# Side-chain replacements in a minibinder against a Halorhodospira nucleotidyltransferase domain-containing protein

The binder covered a surface of helices, strands and loops on its target, a nucleotidyltransferase domain-containing protein from Halorhodospira. Nonpolar side chains lay there among charged and polar ones.

Target sequence: MAETPAKPQHNSNYQRLRTQRAQAARDRVLPLAHEALGRLQKLGVEARVTGSLARGTFHERSDVDFLIIRLPDEELRYRLERVIEETMDGIPFDVVYLDEVSHPELRRRFLEAARDRSNLA

Starting binder, 89 residues: DEERRIRRLIKLLIDYLEHPPDEEAEEMRELLFDPEFMEEMVEEFSGADPDLLEEFIEEVESNPDLSPKGKEILLKFFKELYKRYKARQ

Predicted starting complex, target first:
């Protein structure tokens, strides 16, 4: 029994190209995010990455989301964002400070969604 | 500034609600309508441009990447938040 030929699969080509571009974006960004987290650690800043990079769904139009868990000195707020900016090489990023999230359950859930440097793959 | 902080927070909240890391995310959706949480969120917007909440409503309405359920929940949340915010003006 002969199978009826499927219609041309330009949708599957779109999916393959999107996957390739997303993988390329993750490959470029992941080392930079790793370096950023390392530099923050040297400043005494405890930070994680969350959002699409943490989930493994990062793509070329994504931002890198940093969660600042502990900041030993308020004067470091300006400095830490500059360190991230300098490290991320023009890749857009956002920074959320956990101490500015007042609801305890929301803080817990944001922490659980975030990956530290050793668990960011 | 205050608006930038709020945009970053809301963006992360929306992302969390759409991509929950575990089964507890449904409980988080229910938290959005807790009276104490709602009052805390009104306080978060207290220093921002009054039109910021209208911008979020428009963004949710027009965002093709939000699930139908997520859109429904977020619109209800932002509209209630806007109502409470305006009542305090």
């Amino acid at each position: 029994m002969a199978e009826t030929p499927a219609k041309p699969q330009h949708n599957s080509n779109y999916q393959r190209l999107r996957t390739q571009r997303a993988q390329a974006a993750r490959d470029r960004v992941l080392p930079l995010a790793h370096e950023a987290l390392g530099r923050l650690q040297k400043l005494g800043v405890e930070a994680r990455v969350t959002g699409s990079l943490a989930r493994g769904t990062f793509h070329e139009r994504s931002d890198v989301d940093f969660l600042i868990i502990r900041l030993p000195d308020e004067e470091l707020r300006y400095r830490l964002e500059r360190v991230i900016e300098e490290t991320m090489d023009g890749i857009p990023f956002d920074v959320v400070y956990l101490d500015e999230v007042s609801h305890p359950e929301l803080r817990r859930r944001f922490l659980e969604a975030a990956r530290d440097r050793s668990n960011l793959a | 500034d205050e608006e930038r902080r709020i945009r970053r927070l809301i963006k992360l909240l929306i992302d969390y609600l759409e991509h929950p890391p575990d089964e507890e995310a449904e409980e988080m959706r229910e938290l959005l309508f807790d009276p104490e949480f709602m009052e805390e969120m009104v306080e978060e917007f207290s220093g921002a441009d009054p039109d910021l909440l209208e911008e979020f409503i428009e963004e949710v309405e027009s965002n093709p990447d939000l699930s139908p359920k997520g859109k429904e929940i977020l619109l209800k949340f932002f509209k209630e938040l806007y109502k409470r915010y305006k009542a305090r003006q």

All structures and outcomes came from computational prediction, not from an assay. Each candidate was made from and compared with the reference, the best design up to that point. Throughout, replaced residues belong to the binder and their contact partners to the target.

## Threonine in place of Leu13, methionine in place of Phe37

Leu13, in helix 1, grazed target Leu106 and Phe110, while Phe37, in helix 3, rested against His103 and Leu106. The predicted consequence of replacing both was far weaker binding. The candidate could not be placed reliably on the target, and neither replacement could be blamed alone.

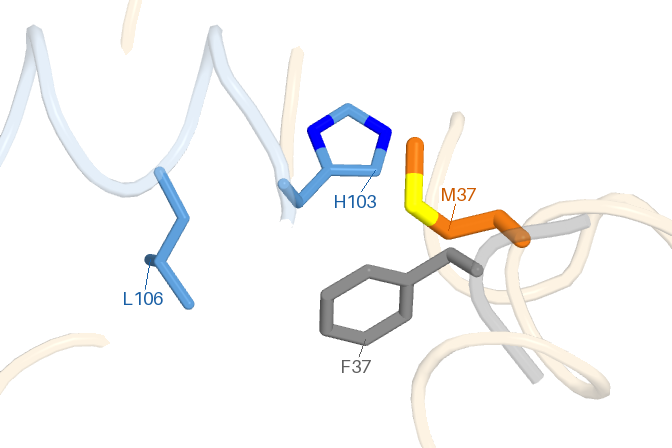
Methionine (orange) in place of Phe37 (gray), laid onto the earlier design's pose, with target His103 and Leu106 (blue). Each close-up shows one of several predicted models, with close polar atoms joined by dashes; only those that persist from model to model count as bonds in the text.

## Isoleucine in place of Leu31

Leu31, in helix 2, touched target His103 and Glu105. With isoleucine, predicted binding improved over the reference, and the replacement was kept. Ile31 retained both partners and added Leu106, suggesting that its different branching suited this nonpolar spot.

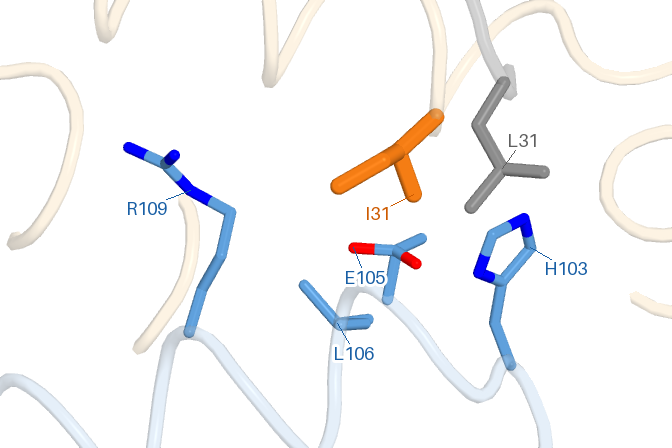
Isoleucine in place of Leu31, with target His103, Glu105 and Leu106.

## Isoleucine in place of Leu9, valine in place of Leu13

In helix 1, Leu9 lay against target Phe110 and Leu13 against Leu106. The paired replacement enhanced predicted affinity and was carried forward. Ile9 now met Val101, while Val13 reached both Leu106 and Phe110. The helix may have fitted the hydrophobic surface better, though the two contributions were not separated.

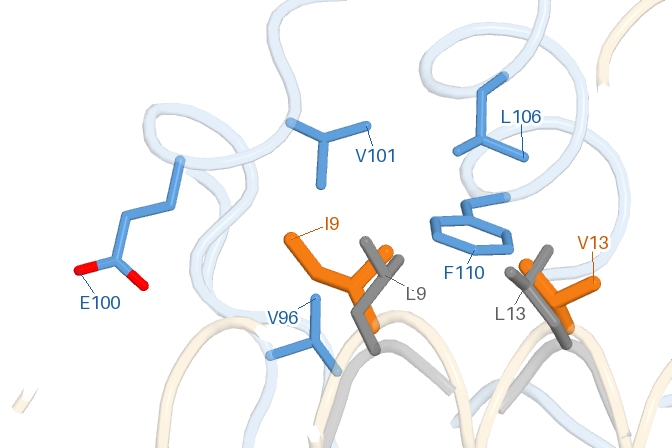
Isoleucine and valine in place of Leu9 and Leu13, with target Val101, Leu106 and Phe110.

## Threonine in place of Val13, leucine in place of Ala25

Val13 contacted target Leu106 and Phe110, whereas Ala25, in helix 2, had no consistent partner. These replacements rendered the binder less potent in the prediction. Thr13 only brushed the nonpolar pair, and Leu25 found no partner. A hydroxyl plausibly suited that patch less than valine's methyl, although Leu25 could have contributed.

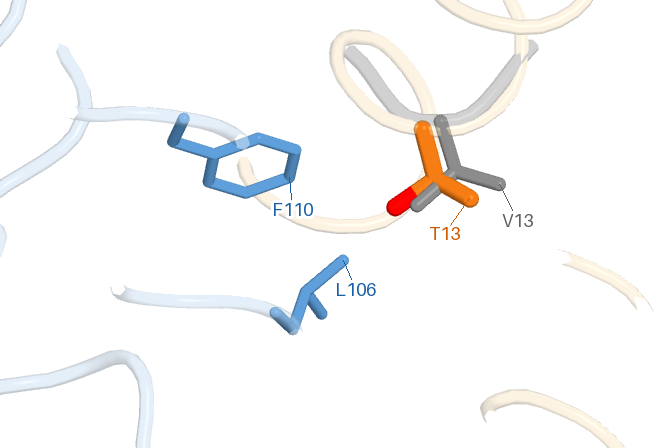
Threonine in place of Val13, with target Leu106 and Phe110.

## Tyrosine in place of Ile9

Ile9 sat against target Val101. Computed affinity with tyrosine turned out far lower. Tyr9 touched Val101, Leu106 and Phe110, but binder Arg8 lost its hydrogen bond to the backbone of target Val95. Despite its added contacts, the bulky ring may have shifted helix 1.

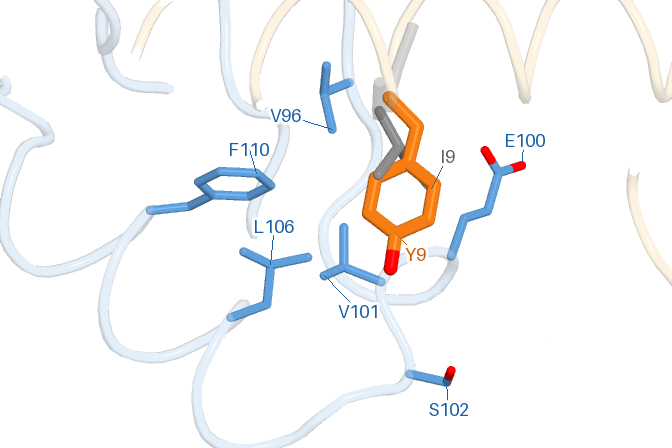
Tyrosine in place of Ile9, with target Val101, Leu106 and Phe110.

## Alanine in place of Glu18

Glu18, in the loop after helix 1, hydrogen-bonded to target His59. The modelled consequence of alanine was weaker binding. Ala18 made no lasting contact, and binder Asp65 gained a hydrogen bond to His59 while losing its salt bridge to target Arg61. Glutamate probably helped organize this polar network.

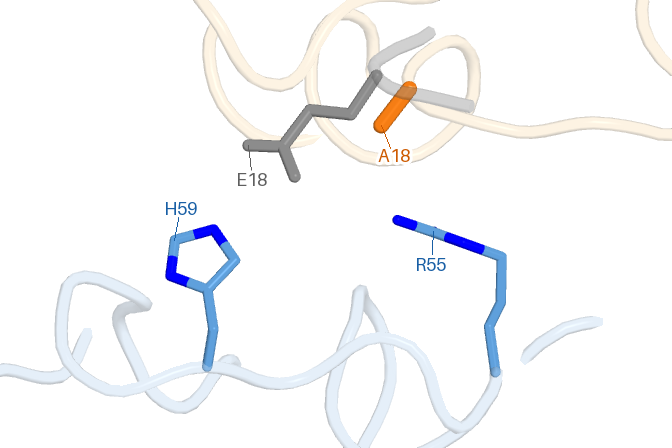
Alanine in place of Glu18, with target Arg55 and His59.

## Threonine in place of Val13, glycine in place of His19

Val13 touched target Leu106 and Phe110, while loop residue His19 had no regular partner. With both replaced, predicted binding deteriorated sharply versus the reference, and no dependable binding mode emerged. Polarity at the nonpolar patch and a looser loop may both have played a part.

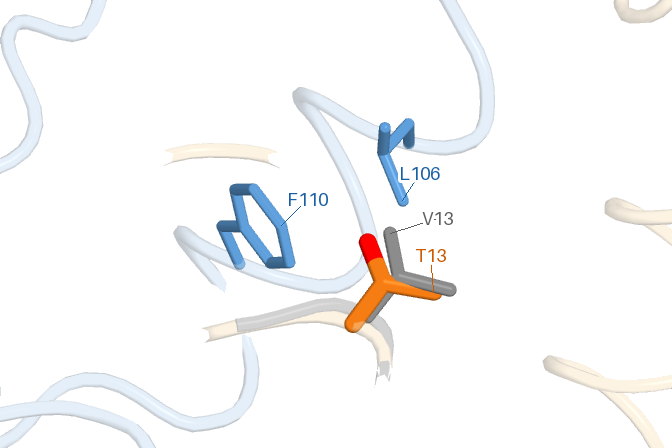
Threonine in place of Val13, with target Leu106 and Phe110.

## Glycine in place of Leu12, glutamate in place of Asp65

Leu12, in helix 1, nestled among target Thr50, Asp65, Val96 and Phe110. The binder's own Asp65, in a loop, touched target His59 and formed a salt bridge with Arg61. The double replacement greatly reduced predicted affinity. Glu65 kept both partners, but Gly12 scarcely reached Val96 and Phe110. Lost packing and a less stable helix seemed the likelier causes.

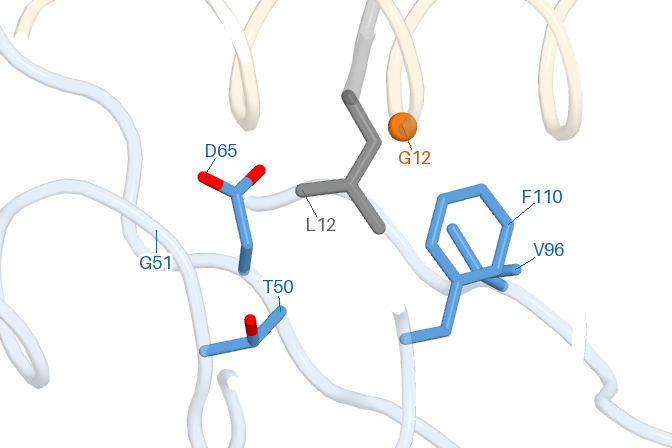
Glycine in place of Leu12, with target Thr50, Val96 and Phe110.

## Isoleucine in place of Arg5, leucine in place of Tyr16

Along helix 1, Arg5 leaned on target Glu100 and Tyr16 on Arg109. The replacements rendered the modelled binder more potent, and this candidate became the reference. Ile5 still touched Glu100, while Leu16 met Phe110 and Ala113 and formed a backbone hydrogen bond to Arg55. Leucine probably extended the hydrophobic contact, but neither replacement was tested alone.

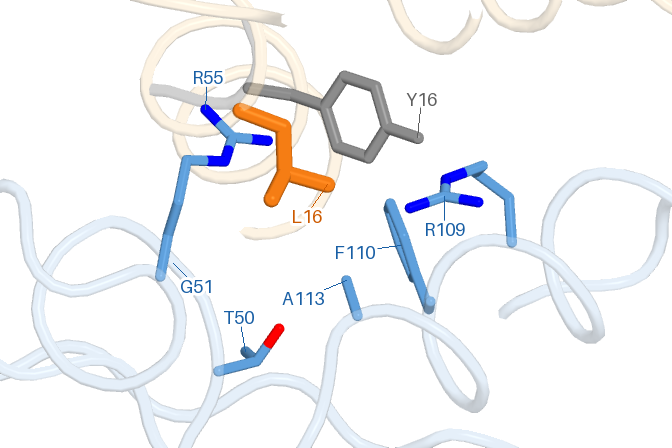
Leucine in place of Tyr16, with target Arg55, Arg109, Phe110 and Ala113.

## Leucine in place of Asp34

Loop residue Asp34 hydrogen-bonded to target His103. Predicted affinity with leucine turned out essentially unchanged, and the reference stood. Leu34 hardly met His103, suggesting that the hydrogen bond had added little.

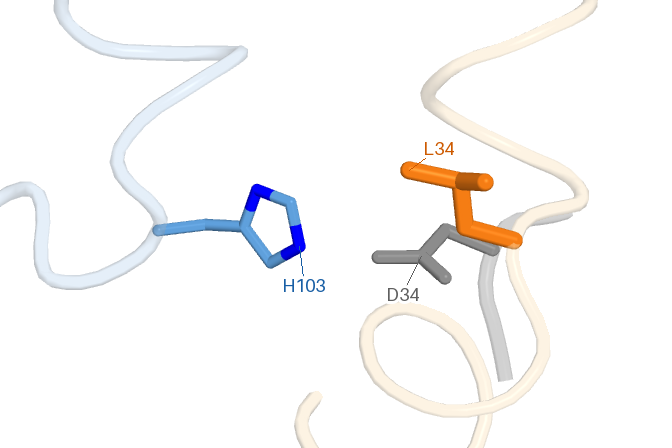
Leucine in place of Asp34, with target His103.

## Glycine in place of both His19 and Asp51

His19 now rested on target Thr57, whereas Asp51, in helix 4, had no persistent target contact. The predicted effect of the two glycines was much weaker binding. Gly19 only skimmed Arg55, Gly51 gained no partner, and binder Leu16 lost its backbone bond to Arg55. Added flexibility may have unsettled the loop, helix 4 or both.

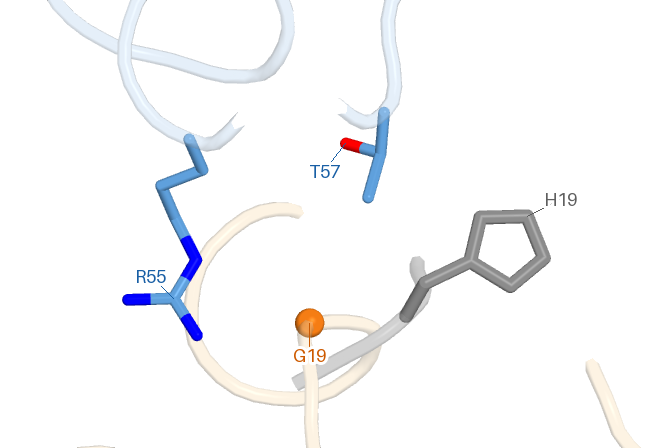
Glycine in place of His19, with target Arg55 and Thr57.

## Glutamate in place of Asp65

Binder Asp65 touched target His59 and paired with Arg61. With glutamate, computed binding held steady, and the reference was retained. Glu65 added a salt bridge to target Arg18 and a hydrogen bond to His59, without evident benefit. This tolerance pointed to Gly12 as the cause of the earlier paired loss, although the reference had since changed.

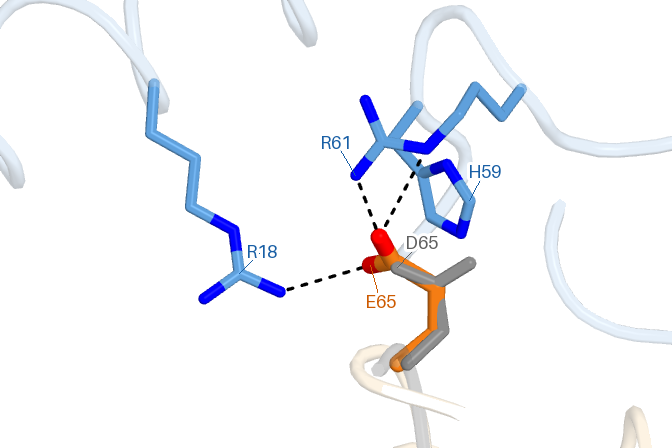
Glutamate in place of Asp65, with target Arg18, His59 and Arg61.

## Glutamate in place of Ile5, asparagine in place of Leu12

Ile5 touched target Glu100, and Leu12 contacted target Thr50, Asp65, Val96 and Phe110. Together the replacements strongly reduced predicted affinity. Glu5 brought a negative charge beside Glu100, and Asn12 retained only Val96 and Phe110. Charge repulsion and a polar amide against nonpolar side chains were both plausible causes.

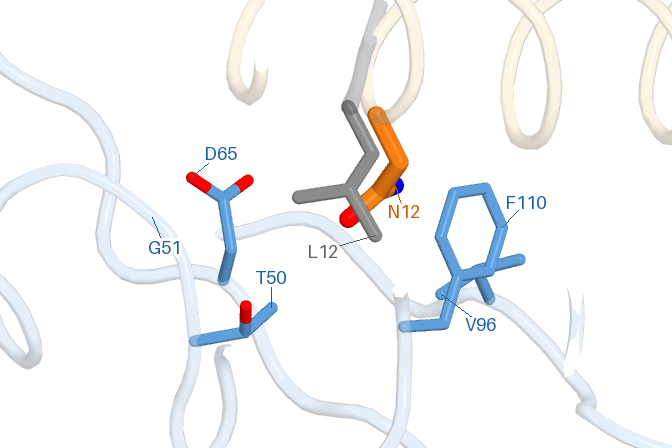
Asparagine in place of Leu12, with target Thr50, Val96 and Phe110.

## Asparagine in place of Ile31

Ile31 lay against target Glu105, Leu106 and Arg109. Asparagine rendered the binder far less potent in the prediction, and its placement became uncertain. Because asparagine is only somewhat smaller than leucine or isoleucine, this position appeared to need hydrophobicity.

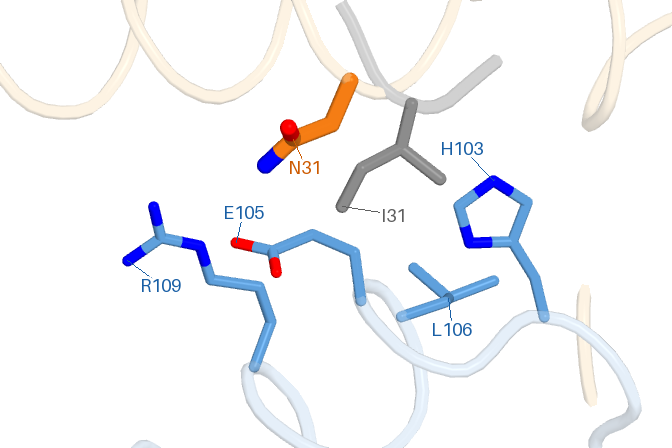
Asparagine in place of Ile31, with target Glu105, Leu106 and Arg109.

## Lysine in place of Glu18, tyrosine in place of Phe37

Glu18 hydrogen-bonded to target His59, and Phe37 contacted His103 and Leu106. Modelled affinity after these replacements turned out lower. Lys18 lacked that bond and approached the positively charged Arg55, while Tyr37 kept only His103. Either the charge reversal or the reduced packing could have been responsible.

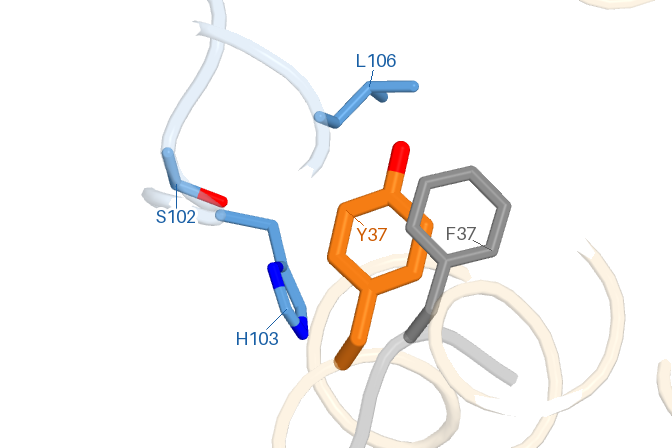
Tyrosine in place of Phe37, with target Ser102, His103 and Leu106.

## Methionine in place of Leu12

Leu12 sat among target Thr50, Asp65, Val96 and Phe110. As for the effect of methionine, predicted binding held, and the reference stayed. Met12 kept all these partners except target Asp65, suggesting that another sizeable nonpolar side chain could fill the site.

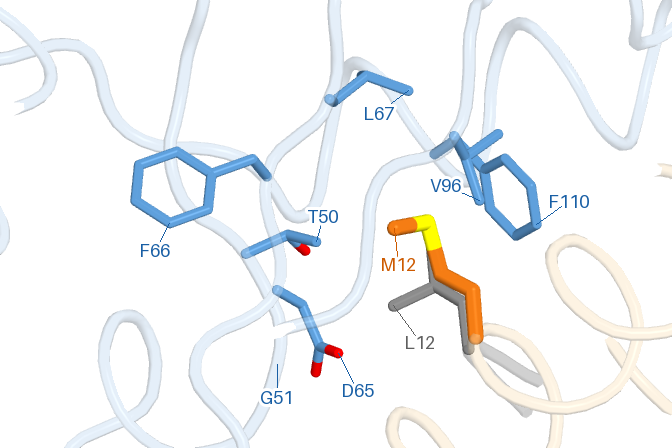
Methionine in place of Leu12, with target Thr50, Val96 and Phe110.

## The final design and the target's preferences

The best design carried isoleucine in place of Arg5, Leu9 and Leu31, valine in place of Leu13, and leucine in place of Tyr16. It was predicted to bind far better than the starting binder, with a confidently modelled interface.

Final sequence: DEERIIRRIIKLVIDLLEHPPDEEAEEMREILFDPEFMEEMVEEFSGADPDLLEEFIEEVESNPDLSPKGKEILLKFFKELYKRYKARQ

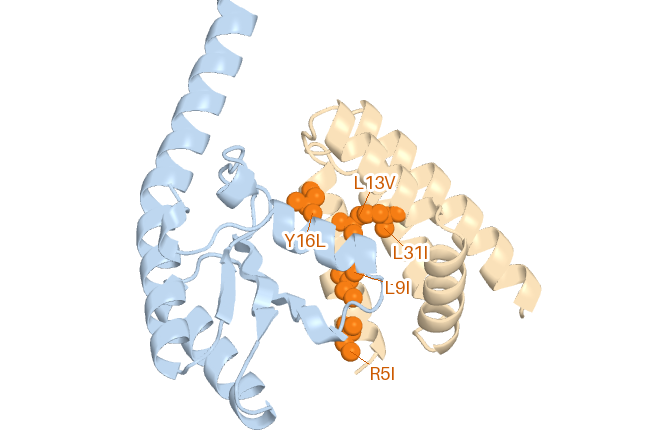
The final complex, with the target pale blue, the binder pale orange and side chains differing from the start as orange spheres.

The predictions favored an aliphatic face on helix 1 against target Val96, Val101, Phe110 and Ala113: isoleucine at binder position 9, leucine or methionine at 12, valine at 13 and leucine at 16. Binder Ile31 and Phe37 covered target Leu106, with the clearest evidence supporting isoleucine at 31.

Around this core, the favored design paired binder Arg4 and Arg8 with target Glu81, and binder Glu24 and Glu27 with target Arg109, although those positions were never varied. Near target His59, glutamate was preferred at binder position 18, and either acidic residue served at 65.

The predictions argued against tyrosine at binder position 9, alanine at 18 and asparagine at 31. Less certainly, because the replacements came in pairs, they also discouraged polar side chains at 12 or 13, glycine at 12 or 19, and like charges facing target Glu100 or Arg55.